# Fitting an antibody Fv to a charged face of adenosylmethionine decarboxylase

Charged side chains are comfortable in water, so a binder that covers them must replace the interactions it takes away. That was the problem at this largely helical site on bacterial adenosylmethionine decarboxylase, where acidic and basic residues lay interspersed with amides and a few hydrophobic side chains.

Target sequence: MGVKKPEFGFGVHLMMDGYGCHRDLLEDIGLIYNFLDEYPAAMDMTKIMPPYVFRYNGAVPEDWGISGFVLIAESHISIHTFPEKLYLSVDIFSCKPFDVDKAVEAIRDQFQIKKYEMNVLDRGQEFPNTLSASAQVVRMDRSLRQRTR

Starting Fv: VH: DVQLQESGPSLVKPSQTLSLTCSVTGDSLSKNPYSWIRKFPGNRLEYMGYVLTNGKTGYNPSLKSRISITRDTSKNQYYLDLNSVTTEDTATYYCANFNFKYWGQGTLVTVSA VL: DIVLTQSPATLSVTPGNSVSLSCRASQSVDDFLHWYQQKSHESPRLLIKAASTLFSGIPSRFSGSGSGTDFTLSINSVETEDFGMYFCQQNYDYPYTFGGGTKLEIK

Computed backbone of the complex, before any changes:
Amino acid sequence: MGVKKPEFGFGVHLMMDGYGCHRDLLEDIGLIYNFLDEYPAAMDMTKIMPPYVFRYNGAVPEDWGISGFVLIAESHISIHTFPEKLYLSVDIFSCKPFDVDKAVEAIRDQFQIKKYEMNVLDRGQEFPNTLSASAQVVRMDRSLRQRTR
Amino acid sequence: DVQLQESGPSLVKPSQTLSLTCSVTGDSLSKNPYSWIRKFPGNRLEYMGYVLTNGKTGYNPSLKSRISITRDTSKNQYYLDLNSVTTEDTATYYCANFNFKYWGQGTLVTVSA
Amino acid sequence: DIVLTQSPATLSVTPGNSVSLSCRASQSVDDFLHWYQQKSHESPRLLIKAASTLFSGIPSRFSGSGSGTDFTLSINSVETEDFGMYFCQQNYDYPYTFGGGTKLEIK
Repeated sequence: MGVKKPEFGFGVHLMMDGYGCHRDLLEDIGLIYNFLDEYPAAMDMTKIMPPYVFRYNGAVPEDWGISGFVLIAESHISIHTFPEKLYLSVDIFSCKPFDVDKAVEAIRDQFQIKKYEMNVLDRGQEFPNTLSASAQVVRMDRSLRQRTR
Repeated sequence: DVQLQESGPSLVKPSQTLSLTCSVTGDSLSKNPYSWIRKFPGNRLEYMGYVLTNGKTGYNPSLKSRISITRDTSKNQYYLDLNSVTTEDTATYYCANFNFKYWGQGTLVTVSA
Repeated sequence: DIVLTQSPATLSVTPGNSVSLSCRASQSVDDFLHWYQQKSHESPRLLIKAASTLFSGIPSRFSGSGSGTDFTLSINSVETEDFGMYFCQQNYDYPYTFGGGTKLEIK
């Protein structure tokens, strides 16, 4: 009897920060839009909206960049760039399993990231993934309501 | 899949402008950046430059005063113009995407009187 | 400009033997070093990305190693279709550059 998914846990959140990126790529709004538009399919994920991508101008002249996100059926992908600082951040949060190493490689290649850091967190640890786990949550809720009035 | 096809004259006279076209299928110039590379007799490869989805270009400094890369997104084509050519510019010219994953077949351009 | 020096310039090998090709960078390129194969009358073909990552569809007899300034492409049990030119390429700093190539030929 194989276990394909855990009884609980919503999904994985990849947080990536890139340094020393190719400046011209970080200011290319079309490139960033295309990445957000096409990459969900490469992870076997479904967009539920077109990407929203725009230029952001910060309080100081050097703190401008491109910001964008796309919602997917499984959660989201977001990107923020700071071309003057050769920096970007990328978030991928999904309840559908995905290959984190391949995601990091694709992002590194897309933006020519020289140095990066990443964090991977499991989120929603009490989210029920099976009928059995869902039923357990409902039984606990009934018990708590009876005790608390 | 992405396919790239170079086209243009195979013979150019010294001092003239070498002009080539790259036709892209399976991808859009509005979505991904593209580049030009050349290979000299003797197998030396030289990166020439790129054009981004926003039209911004970057050129190899060795060619900066002579090179121009332009595009026509409605035709999904991008172009190479190399001014004031000499016999030293005889090479096989390739179009490729920015990361050199997809290459055209290459077109030999001979610069000769 | 970052200079990539490939050695040897020509390598003669009997099919079935293994070979190693060297690429040395004039300064560190971290792992931003890629390997291409070019056979006669064909365009270059990406083999190894980022020093050691085998590109999709490339036979497992090809492998890459190294970082910084010294890089190696290895071909285990060379096959007749492997003969041709091999180039390293860096995209660490602009302008991007290629090595001078190694010709792999039948002994």

All structures and binding effects described here came from computation, not from laboratory measurement. Residues marked VH or VL belong to the antibody, and numbering runs sequentially along each chain. Each candidate was compared with the parent sequence, meaning the best design up to that point.

## 1. VL Tyr96Phe

VL Tyr96, in CDR-L3, hydrogen-bonded to target His22 and Gln112, and the mutation removed its hydroxyl. This was predicted to make the Fv bind worse. No reliable pose emerged, but phenylalanine presumably offered nothing to replace the lost bonds.

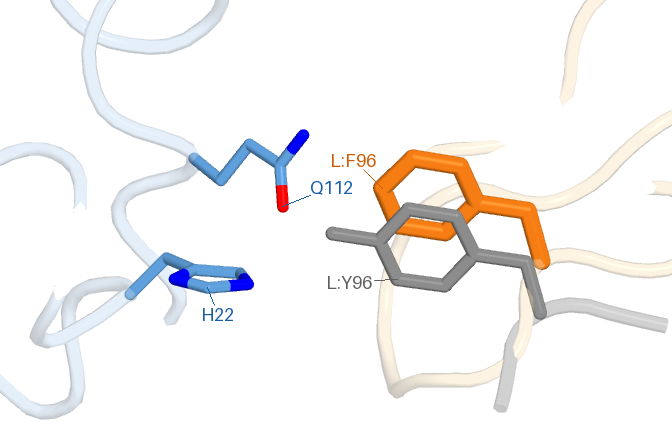
VL Tyr96Phe beside target His22 and Gln112, with the old side chain gray, the new one orange and target residues blue. In every panel, a dashed line is a polar contact in that particular model; a bond that most other predictions lack is treated as absent in the text.

## 2. VL Tyr96Trp

The same tyrosine, with its bonds to target His22 and Gln112, became tryptophan. Predicted binding remained comparable, and the parent sequence was kept. The indole packed against target Gln112, while VL Tyr94 gained contact with target His22 and VH Asn54 with target Asp28. The extra packing may have offset the missing hydrogen bonds.

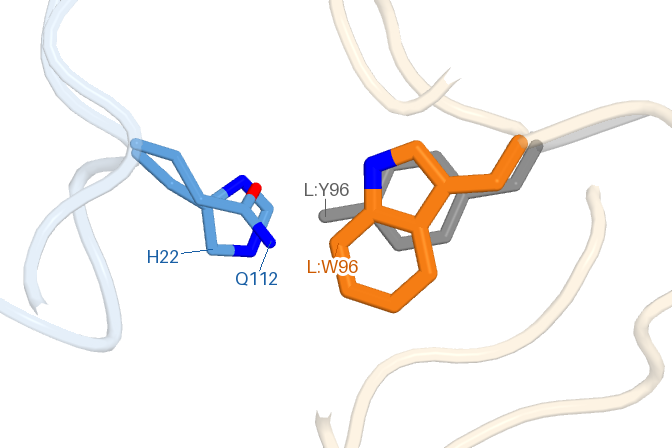
VL Tyr96Trp with target His22 and Gln112.

## 3. VL Tyr96Lys

Here a flexible, positive side chain replaced the ring that reached target His22 and Gln112. The candidate's predicted affinity sank far below that of the parent sequence. Its pose was uncertain, but lysine probably suffered from both losing the aromatic surface and bringing a charge to neighbors that could not neutralize it.

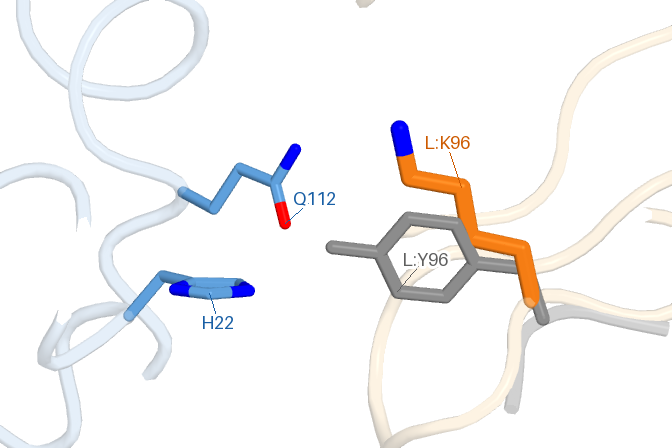
VL Tyr96Lys with target His22 and Gln112.

## 4. VL Asp31Leu

VL Asp31, in CDR-L1, formed a salt bridge with target Arg108. Mutating it to leucine greatly weakened predicted binding. The complex could not be modelled with confidence, though a likely cause was that the arginine had lost its countercharge.

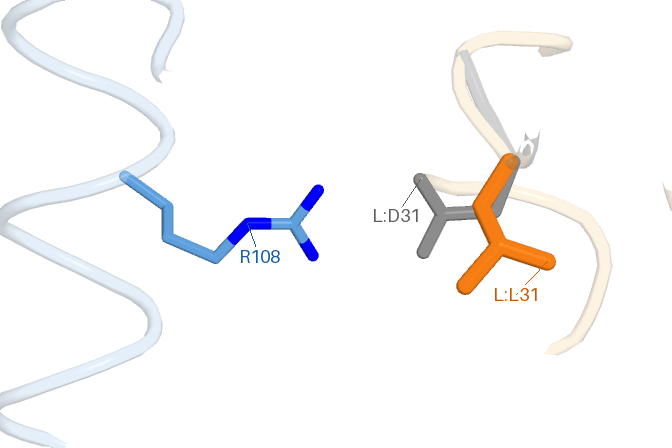
VL Asp31Leu, laid onto the parent sequence's pose, with target Arg108.

## 5. VH Phe98Leu

VH Phe98, in CDR-H3, rested against target Leu25 and was exchanged for leucine. The computed outcome was negative for binding. With no dependable pose to inspect, one plausible reading was that a smaller, branched side chain covered this hydrophobic spot less well than a flat ring.

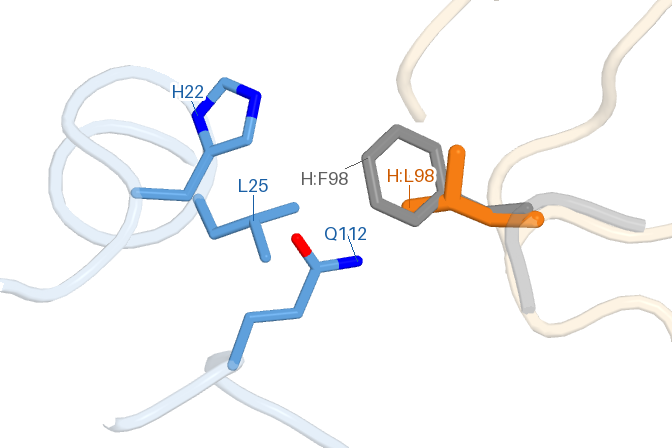
VH Phe98Leu with target His22, Leu25 and Gln112.

## 6. VH Thr53Ser

VH Thr53, in CDR-H2, hydrogen-bonded to target Asp28 through both backbone and side chain, and also to the backbone of target Leu31. It packed against target Asp28 and Gly30. With serine there, the Fv was predicted to bind about as well, so threonine stayed. Serine preserved the hydrogen bonds but lost the packing, while VH Asn54 picked up contact with target Asp28. The hydroxyl apparently mattered more than the methyl group.

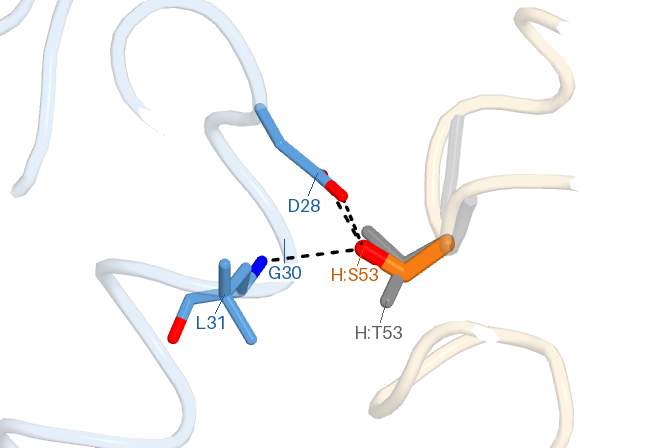
VH Thr53Ser with target Asp28, Gly30 and Leu31.

## 7. VH Lys101Trp

VH Lys101, in CDR-H3, had no consistent contact with the target and was changed to tryptophan. Predicted binding improved, and this candidate became the parent sequence.

The indole packed against target Asp109. VH Asn99 gained hydrogen bonds to that residue's backbone and to target Gln112, and the framework residue VL Lys49 gained a salt bridge with target Glu105. The broad ring probably helped both by adding contact and by settling its neighbors against the helix.

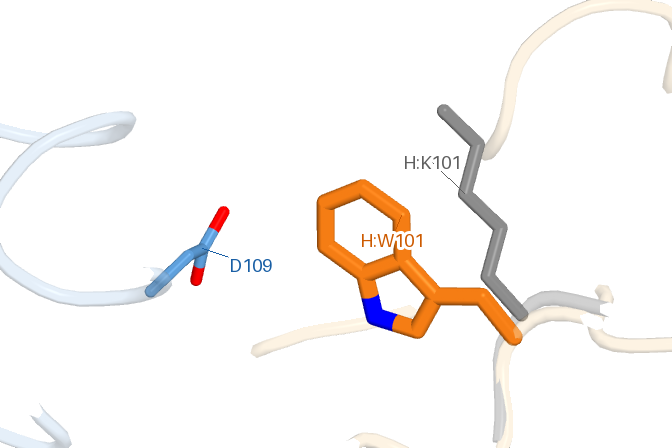
VH Lys101Trp with target Asp109.

## 8. VH Leu52Thr

VH Leu52, in CDR-H2, lay against target Asp24 and was replaced by threonine. Predicted affinity rose above that of the parent sequence, so this mutation was carried forward alongside VH Trp101.

Threonine only grazed target Asp24 and Asp28, so new contacts did not explain the gain. A small polar group may simply have been a better neighbor for carboxylates than a leucine shielding them from water.

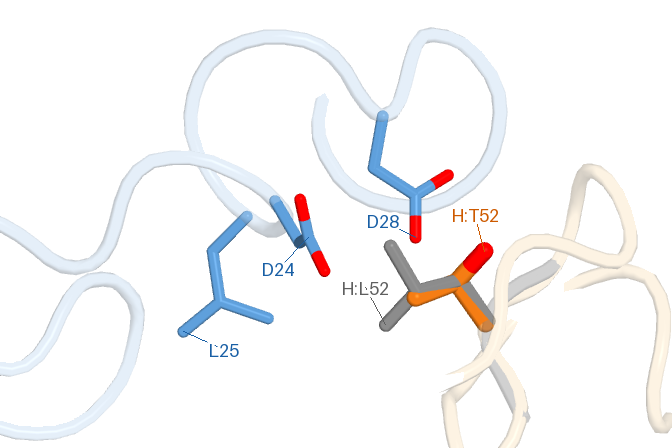
VH Leu52Thr with target Asp24, Leu25 and Asp28.

## 9. VH Thr53Leu

VH Thr53, still hydrogen-bonded to target Asp28 and packed against it and Gly30, became leucine. The mutation weakened predicted binding. Leucine kept the backbone bond to target Asp28 and packed against target Gly30 and Leu31, while the backbones of VH Ser30 and Lys31 gained bonds to target Asn34. These additions apparently could not repay the loss of the hydroxyl's bond to the aspartate, which serine had preserved.

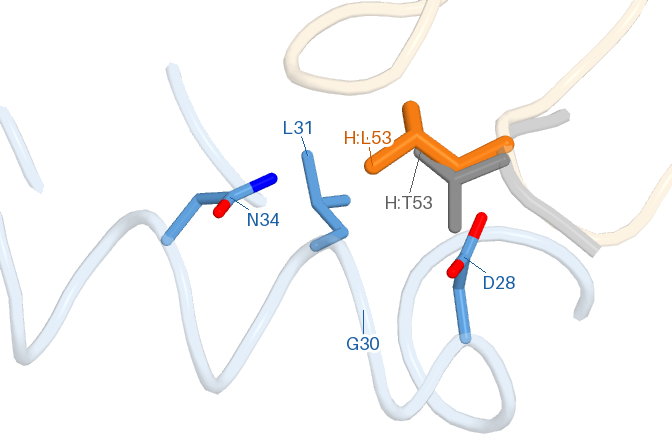
VH Thr53Leu with target Asp28, Gly30, Leu31 and Asn34.

## 10. VH Asn32Arg

VH Asn32, in CDR-H1, hydrogen-bonded to target Asn34 and was mutated to arginine. The computed outcome was essentially flat for binding, and the mutation was not retained. Arginine gave up that bond and formed a salt bridge with target Glu38, seemingly trading one polar interaction for another of similar worth.

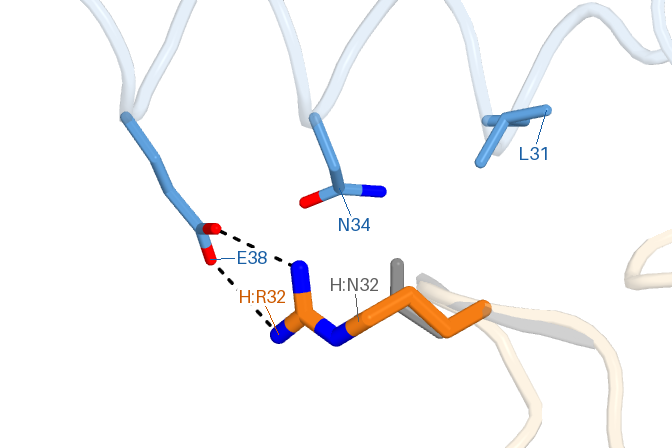
VH Asn32Arg with target Leu31, Asn34 and Glu38.

## 11. VL Tyr96Trp

Tryptophan was tried again in the updated parent sequence, where VL Tyr96 hydrogen-bonded only to target Gln112. The Fv was predicted to bind much as before, and tyrosine remained. The indole packed against target His22 and Gln112, again suggesting that a larger ring could stand in for hydrogen bonding.

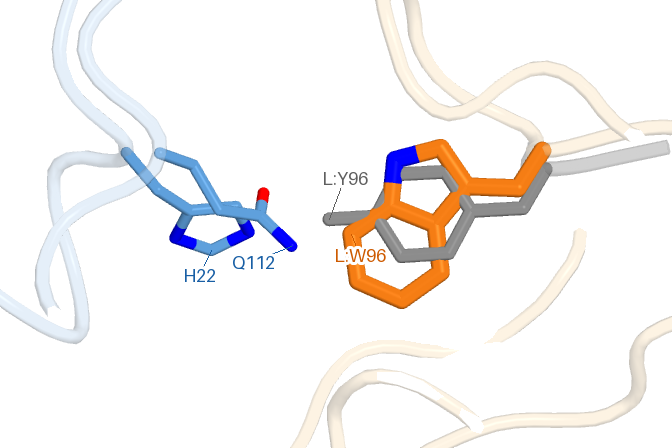
VL Tyr96Trp in the updated parent sequence, with target His22 and Gln112.

## 12. VH Ser30Ala

VH Ser30, in CDR-H1, merely brushed target Gly30 and was trimmed to alanine. Modelled binding stayed comparable, leaving the parent sequence unchanged. Alanine made the same marginal contact, so this hydroxyl probably contributed little.

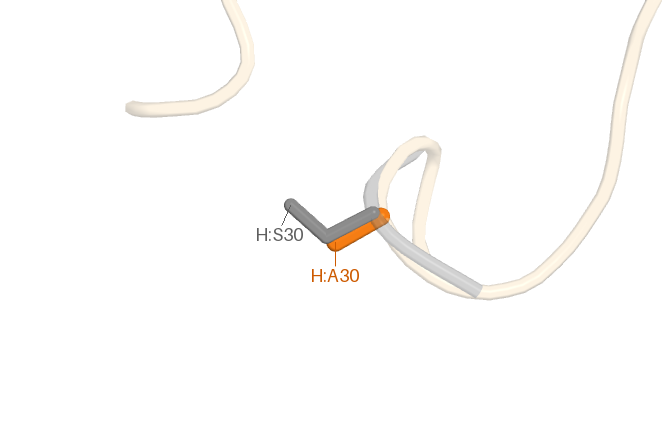
VH Ser30Ala, with no target residue close enough to be drawn.

## 13. VH Lys56Tyr

VH Lys56, in CDR-H2, packed against target Asp24 and formed salt bridges with it and Glu27, although it also sat near the positive target Arg23. With tyrosine in its place, expected affinity fell far below that of the parent sequence. The ring only packed against target Glu27. Losing the salt bridges probably cost much more than was gained by relieving repulsion from the arginine.

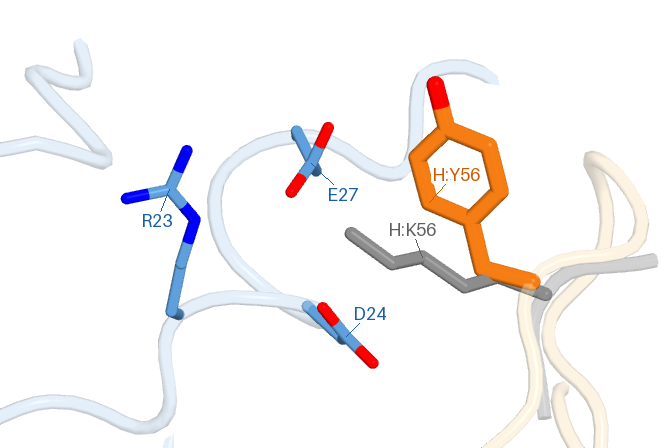
VH Lys56Tyr with target Arg23, Asp24 and Glu27.

## 14. VH Phe100Leu

VH Phe100, in CDR-H3, made no lasting contact with the target and was replaced by leucine. The mutation had no appreciable effect on predicted binding and was not adopted. Leucine also stayed clear of the target, which probably explained the tolerance not seen at VH Phe98.

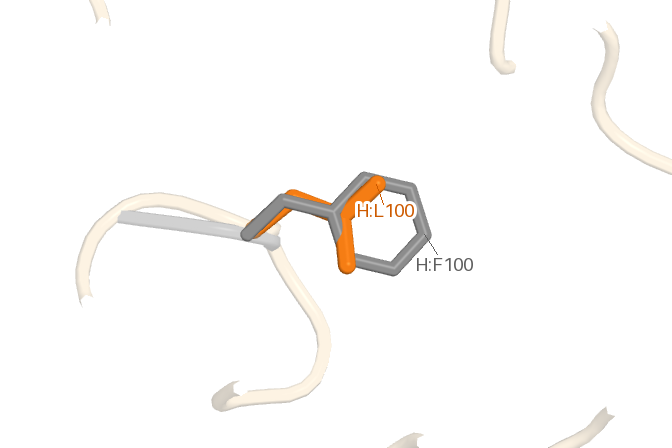
VH Phe100Leu, with no target residue near enough to be shown.

## The resulting Fv

The best design combined VH Lys101Trp and VH Leu52Thr. It was predicted to bind far better than the starting Fv, with moderate confidence in the modelled interface.

Final sequence: VH: DVQLQESGPSLVKPSQTLSLTCSVTGDSLSKNPYSWIRKFPGNRLEYMGYVTTNGKTGYNPSLKSRISITRDTSKNQYYLDLNSVTTEDTATYYCANFNFWYWGQGTLVTVSA VL: DIVLTQSPATLSVTPGNSVSLSCRASQSVDDFLHWYQQKSHESPRLLIKAASTLFSGIPSRFSGSGSGTDFTLSINSVETEDFGMYFCQQNYDYPYTFGGGTKLEIK

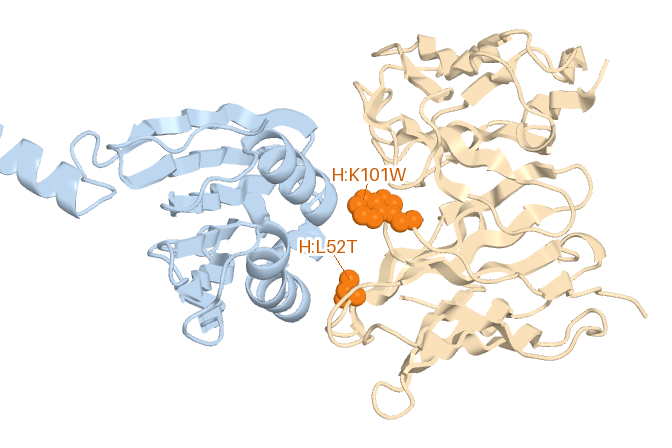
The whole final complex, with the target pale blue, the Fv pale orange and the side chains that differ from the start as orange spheres.

## What the predictions favor at this site

The predictions favored keeping complementary charges: lysine at VH 56 for target Asp24 and Glu27, and aspartate at VL 31 for target Arg108. Near target Asp28, they preferred small hydroxyl-bearing residues, with threonine at VH 52 and threonine or serine at VH 53.

Aromatic rings were favored at VH 98, against target Leu25, and at VH 101, where tryptophan covered target Asp109. VL 96 needed tyrosine's hydrogen bonding or tryptophan's breadth beside target Gln112. Further modelled contacts, not tested by mutation, included VL Lys49 with target Glu105 and Asp109, VH Tyr50 with target His22 and Asp24, and VL Phe32 and Tyr92 around target Lys114. VH 30, 32 and 100 tolerated the substitutions tried without predicted gain.

The changes to avoid, by these predictions, were replacing either tested salt-bridging residue with an uncharged one, putting lysine or phenylalanine at VL 96, shrinking VH Phe98 to leucine, and placing leucine against the target's aspartates at VH 52 or 53.